Student: A methionine stands out at this site, beside a cluster of aspartates. It belongs to a phage tail assembly protein from Achromobacter, and our target may be just one domain of that protein.

Target: MSAKTITGKLSFGVEFDGQDHVEFELRLFTAGDNIAALMEVGPENGMRLSCAMLARALMRLGDIPKDALTYAFLAENLVDDDFDVLMLAQSELKKKLRLSSASSPTIGKPSPSLESTATASDVSGA

Starting minibinder: SLRDEAISFLRRFAERVRGIDPAIAERAERFLRHLEEDPDIDIAYISNRLDYYKQQQKAYGLPPQ

Structure prediction before any mutation:
Amino acid sequence: MSAKTITGKLSFGVEFDGQDHVEFELRLFTAGDNIAALMEVGPENGMRLSCAMLARALMRLGDIPKDALTYAFLAENLVDDDFDVLMLAQSELKKKLRLSSASSPTIGKPSPSLESTATASDVSGA
Amino acid sequence: SLRDEAISFLRRFAERVRGIDPAIAERAERFLRHLEEDPDIDIAYISNRLDYYKQQQKAYGLPPQ
């Protein structure tokens, strides 16, 4: 899986087939996720919309088959505390990817506050 | 703004409830961190959580802020 995901653990987890599943891998919401979620649950309830987008962006939740990770399943089974865990993970992934982009390998000079082995490159010269 | 209102409320709520129920204080602090770090957080989500924590404040017997 590409480095464009975040992994973590739910606080309570989700029961499926007699087992509790806590480990997740999540990608960023796409425009397509938003569009599909709007078509599925409508625009009137932002919490439902977010849950529907989470269902699409969850790449993995424990050993639960991906085809089982639907809006209806999450809405019925995801503990409300864990909804917050997943929403924070979205924000943390956005931040991680923005910082990764801002820290281009050519950043580093002048380096009073930065140490870089690539001192031949200027941060503003990228 | 609703975001600023939520930040102020949750900071105070977490402080007030920490000695009573550390687990809900930690949950509130997680959402507070989310509010502070994400300028794009959905307004409907903020509104829902602010209402939730106002209800929790009542449930813990804490007077309105």
């Amino acid at each position: 899986m590409s480095a464009k995901t975040i992994t973590g653990k739910l606080s309570f987890g989700v029961e499926f087939d007699g087992q509790d599943h806590v480990e997740f891998e999540l990608r960023l919401f796409t425009a397509g996720d938003n569009i599909a979620a709007l078509m599925e649950v409508g625009p009137e309830n932002g919490m439902r919309l977010s849950c529907a987008m989470l269902a699409r962006a969850l790449m993995r939740l424990g050993d639960i088959p991906k085809d089982a990770l639907t809006y209806a399943f999450l809405a019925e089974n995801l503990v409300d505390d864990d909804f917050d865990v997943l929403m924070l993970a979205q924000s943390e992934l956005k931040k991680k990817l923005r910082l990764s982009s801002a820290s281009s390998p050519t950043i580093g000079k002048p380096s009073p506050s930065l140490e870089s082995t690539a001192t031949a490159s200027d941060v503003s010269g990228a | 703004s609703l975001r600023d209102e939520a930040i102020s409320f949750l900071r105070r709520f977490a402080e007030r409830v920490r000695g009573i129920d550390p687990a809900i204080a930690e949950r509130a602090e997680r959402f507070l961190r989310h509010l502070e770090e994400d300028p794009d957080i959905d307004i409907a989500y903020i509104s829902n959580r602010l209402d939730y924590y106002k209800q929790q404040q009542k449930a813990y017997g804490l007077p309105p802020q």

How do they meet?

Tutor: The binder's Asn48 and Tyr45 rest on that methionine, Met47. Its Arg27 and Arg49 face the acidic cluster of Asp80, Asp81 and Asp84, while its His34 lies against the target's Met87, Leu88 and Ser91. Every structure and outcome here is a computer prediction, with no laboratory measurement behind it.

Student: The first trial edits the binder with R27N and R49N. What happens?

Tutor: Predicted binding is greatly reduced. Both arginines form salt bridges with the target's aspartates, which neutral asparagine cannot do. The variant has no reliable placement, so the start remains the baseline.

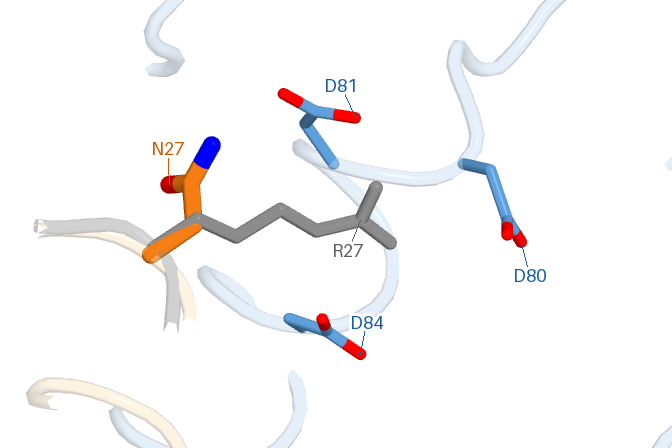
R27N overlaid on the earlier pose near Asp80, Asp81 and Asp84, with the old side chain gray, the new one orange and target residues blue. These views use one predicted model apiece and draw its polar contacts as dashes; a bond that most other predictions lack is treated as absent in the text.

Student: And A44L with R49N?

Tutor: That is predicted to be very damaging, again without a dependable pose. Ala44 only grazes the target's Gly46, whereas Arg49 pairs with its Asp80 and Asp84. Losing the arginine is the common thread so far, though leucine may contribute.

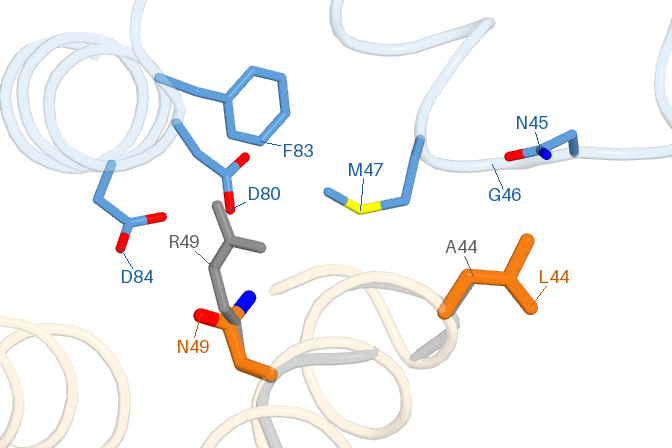
A44L and R49N overlaid on the earlier pose near the target's Gly46, Met47, Asp80 and Asp84.

Student: What about A44Y and N48A?

Tutor: They are predicted to be advantageous, and enter the baseline. The pose shifts: Tyr44 reaches the target's Phe29, Asn34 and Met53, and its backbone hydrogen-bonds to Ser50. Where Asn48 meets only the target's Met47, Ala48 also nestles against Gly46 and Phe83. The binder's Asp42 gains bonds to the target's Ser91 and Lys94, while its second helix loses some packing. A smaller side chain may allow a closer approach, but the edits share the credit.

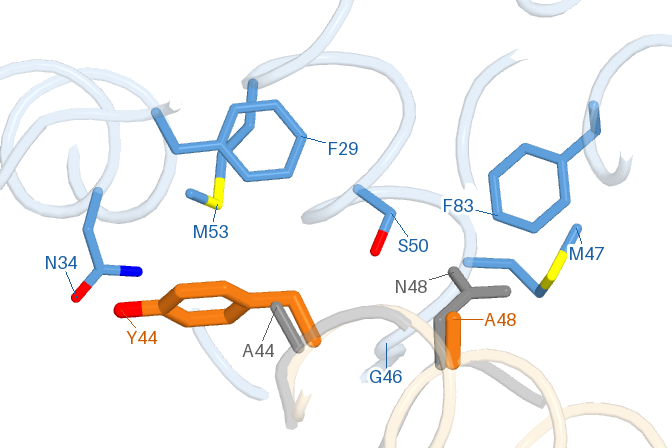
A44Y and N48A, with the old binder overlaid on the new pose, beside the target's Phe29, Asn34, Met47, Met53 and Phe83.

Student: How do Y45A and A48S fare?

Tutor: The pair is predicted to be highly deleterious, leaving the pose uncertain. Tyr45 covers the target's Phe83, Met87 and Leu88 and hydrogen-bonds to Asp84. Alanine cannot span that surface, and serine brings a hydroxyl into Ala48's largely nonpolar niche.

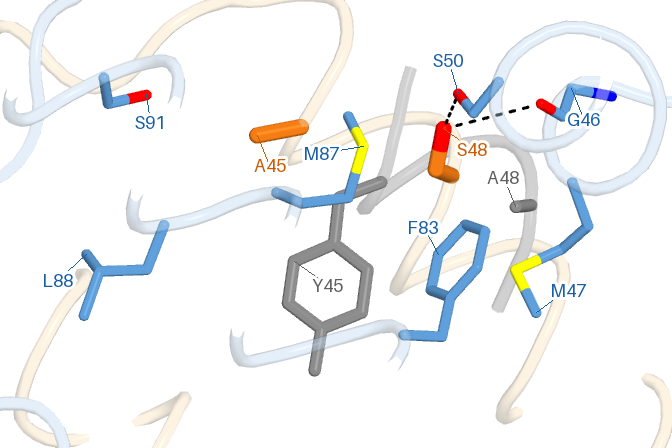
Y45A and A48S near the target's Met47, Phe83, Met87 and Leu88.

Student: Suppose we take Y44E and R49K?

Tutor: The variant is predicted to bind far more weakly, with no trustworthy pose. Glutamate puts a charge where Tyr44 meets the target's Phe29 and Met53. Lysine stays positive but may not reproduce Arg49's bonds to the target's Asp80 and Asp84, or its packing against Met47 and Phe83.

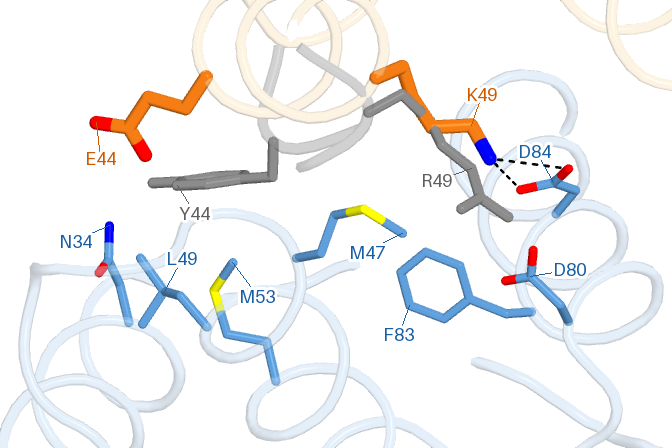
Y44E and R49K near the target's Asn34, Met53, Asp80 and Asp84.

Student: D40P with Y44K?

Tutor: This is predicted to be very harmful, and no clear pose emerges. Proline removes Asp40's salt bridge to the target's Arg98 and restricts the binder's loop. Lysine offers another charge to the mostly nonpolar patch under Tyr44. Either could be responsible.

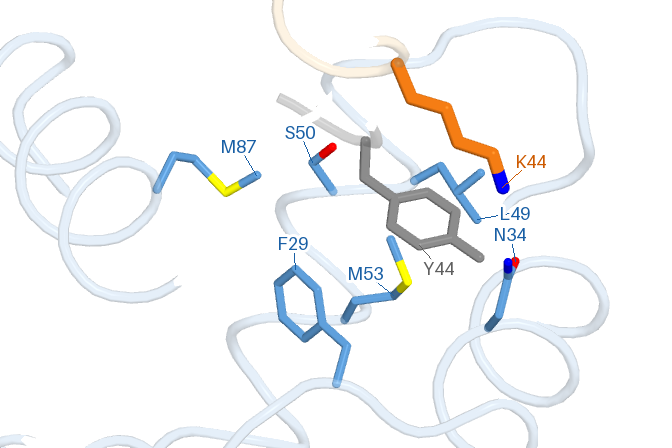
Y44K near the target's Phe29, Asn34 and Met53.

Student: What do Y45F and A48T do?

Tutor: They sharply reduce predicted binding. Phe45 keeps the ring's packing but lacks the hydroxyl that bonds to the target's Asp84. Thr48 gains a hydrogen bond to the target's Gly46 backbone yet loses Phe83, and the binder's Tyr44 loses the target's Phe29 and Ser50. The missing hydroxyl, the added bulk or both may matter.

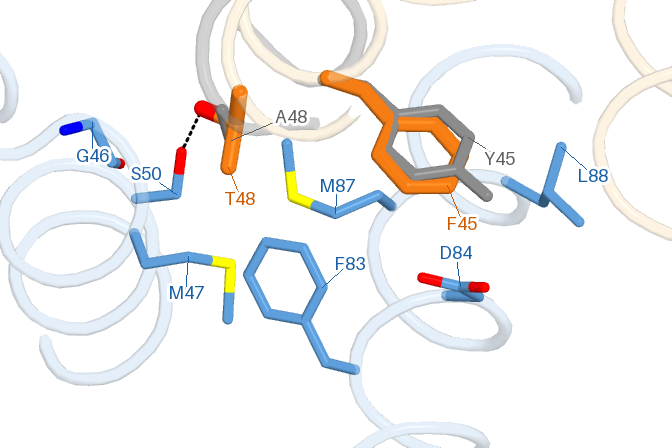
Y45F and A48T beside the target's Gly46, Met47, Phe83 and Asp84.

Student: And Y45L with R49L?

Tutor: These are predicted to be severely damaging, and the binder cannot be placed with confidence. Leucine is hydrophobic, but it supplies neither Tyr45's hydrogen bond nor Arg49's salt bridges, so the target's Asp84 would lose both partners.

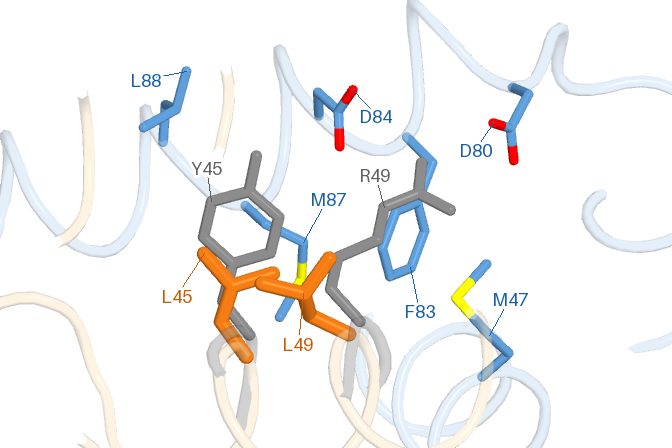
Y45L and R49L overlaid on the earlier pose near the target's Asp80, Phe83, Asp84 and Met87.

Student: How about S8R and L10V?

Tutor: Predicted binding is improved, so both join the baseline. These positions lie in the binder's first helix and make no consistent target contact before or after. The contacts do not explain the gain.

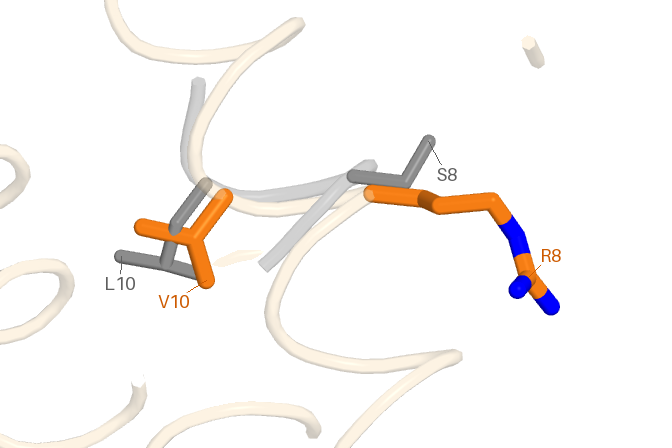
S8R and L10V, with no target residue close enough to draw.

Student: Next, H34Y and Y44N?

Tutor: The combination is predicted to be neutral, and the baseline stays. Tyr34 leans on the target's Leu88 just as histidine does. Asn44 keeps the target's Met53 and the backbone bond to Ser50, but gives up Phe29 and Asn34. Elsewhere, the binder's Arg30 gains a salt bridge to the target's Asp81 while loop bonds to Ser91 rearrange. A ring at binder position 44 therefore seems dispensable, at least alongside Tyr34.

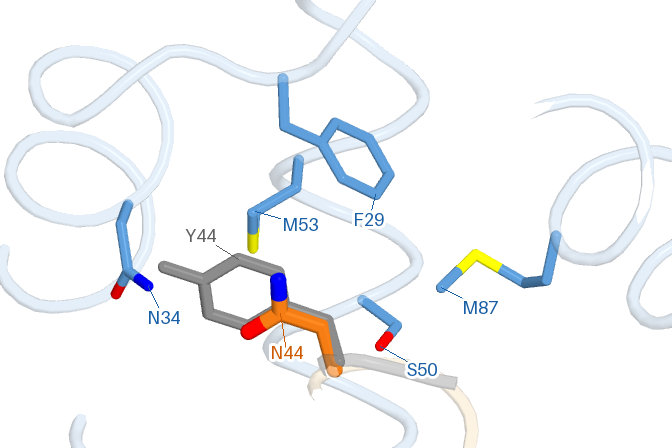
Y44N beside the target's Phe29, Asn34, Ser50 and Met53.

Student: What if H34Y comes with Y45M?

Tutor: That design is predicted to bind more weakly. Tyr34 again meets the target's Leu88. Met45 retains packing with the target's Asp84, Met87 and Leu88, but loses Phe83 and the hydrogen bond. Since H34Y also appears in the neutral pair, methionine is the likelier cause.

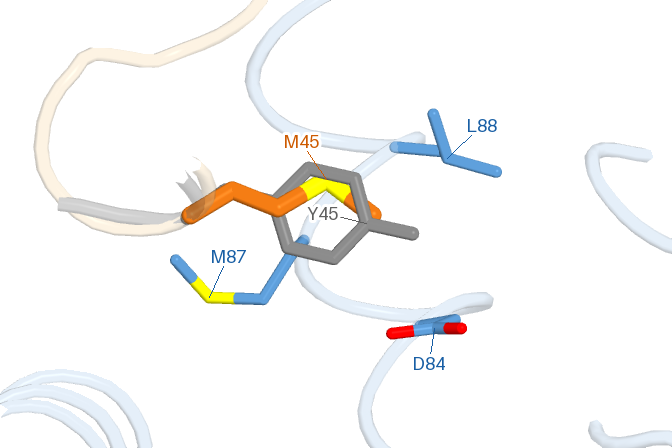
Y45M, with the old binder overlaid on the new pose, near the target's Asp84, Met87 and Leu88.

Student: I24L and R27K?

Tutor: Together they are predicted to be helpful, and are carried forward. Lys27 preserves the salt bridges to the target's Asp80, Asp81 and Asp84, though not arginine's packing against Asp80. Binder position 24 has no persistent target contact either way. Lysine evidently can serve here, but the source of the gain is unclear.

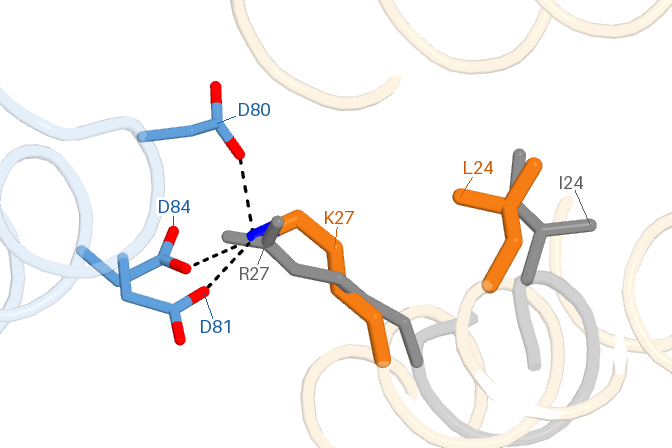
I24L and R27K, with the target's Asp80, Asp81 and Asp84.

Student: What about Y45M with A48V?

Tutor: They are predicted to be harmful. Met45 again lacks the hydrogen bond to the target's Asp84, and neither it nor Val48 touches Phe83. The binder's Lys27 also loses the target's Asp81 and Asp84. New contacts from the binder's Arg30, Asp38 and Ile41 apparently do not compensate.

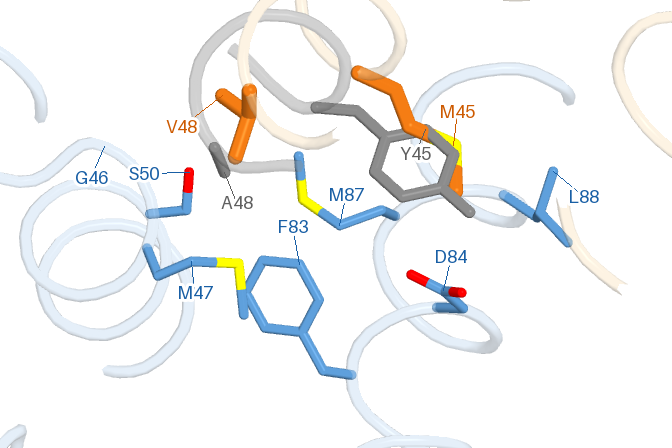
Y45M and A48V near the target's Gly46, Met47, Phe83 and Asp84.

Student: And H34Q with D51T?

Tutor: Predicted binding is much reduced. Gln34 maintains contact with the target's Leu88, but Thr51 merely brushes Asn45 and Gly46, without Asp51's hydrogen bond to the Gly46 backbone. That bond is the visible loss, although glutamine cannot be cleared.

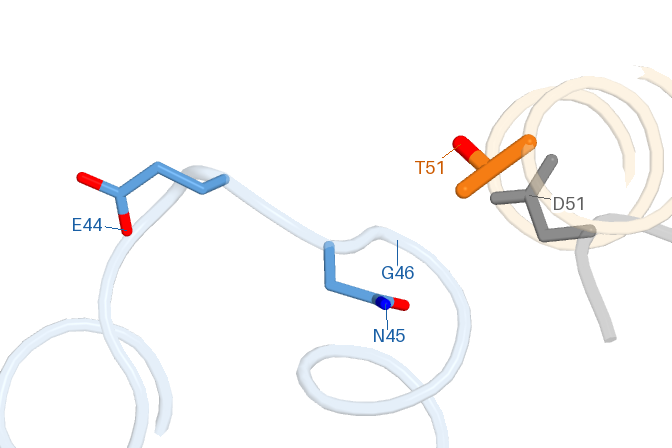
D51T near the target's Glu44, Asn45 and Gly46.

Student: How do D38Q and Y52M turn out?

Tutor: They are predicted to be strongly deleterious. Binder residue 38 makes only glancing contact before and after. Tyr52 rests on the target's Met47, which Met52 hardly reaches, suggesting the broad ring is useful. The binder also loses contacts with the target's Asp84, Ser91 and Phe29.

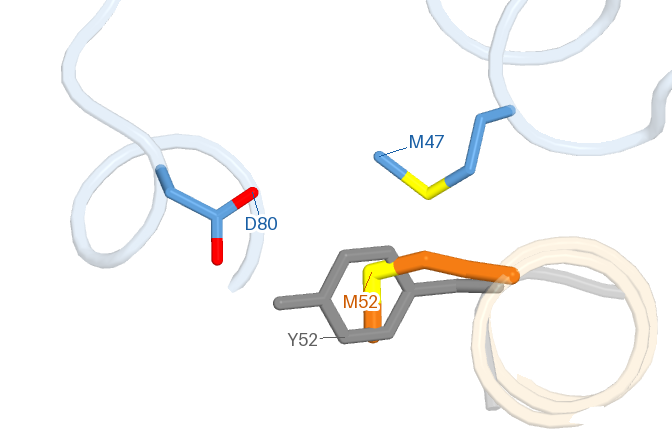
Y52M near the target's Met47 and Asp80.

Student: And D42K with R49M?

Tutor: This variant is predicted to bind much more weakly, with no credible pose. Lys42 would put a positive charge where Asp42 pairs with the target's Lys94, and Met49 cannot form salt bridges with its Asp80 and Asp84.

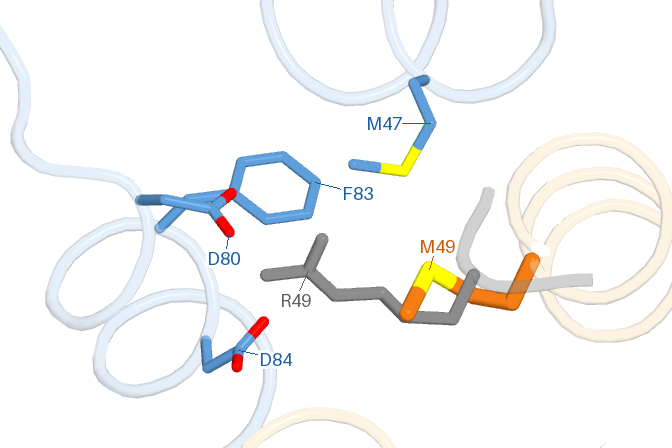
R49M near the target's Met47, Asp80, Phe83 and Asp84.

Student: Which design comes out best?

Tutor: The baseline carrying S8R, L10V, I24L, R27K, A44Y and N48A. It has a confident interface and is predicted to bind far more tightly than the start.

Final sequence: SLRDEAIRFVRRFAERVRGIDPALAEKAERFLRHLEEDPDIDIYYISARLDYYKQQQKAYGLPPQ

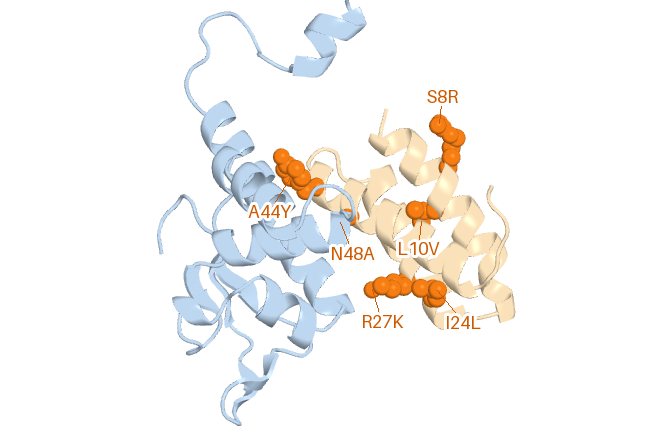
The final complex, with the target pale blue, the binder pale orange and side chains that differ from the start as orange spheres.

Student: So what does this target want from a binder?

Tutor: The predictions favor positive side chains facing its aspartates, with lysine or arginine at binder position 27 and arginine at 49. They favor the binder's acidic Asp40 and Asp42 opposite the target's Arg98 and Lys94.

Between these charged regions, they favor the binder's Tyr45, whose ring covers the hydrophobic patch around the target's Phe83 and Met87 while its hydroxyl reaches Asp84. Around the target's Gly46 and Met47, they favor a small Ala48, a hydrogen-bonding Asp51 and an aromatic Tyr52. Binder position 44 accepts uncharged tyrosine or, alongside Tyr34, asparagine.

The predictions argue against charge at binder position 44, larger residues at 48, reversing the charge of Asp42, and replacing Tyr45 or Arg49. Since every trial pairs edits, these preferences for individual positions remain inferences.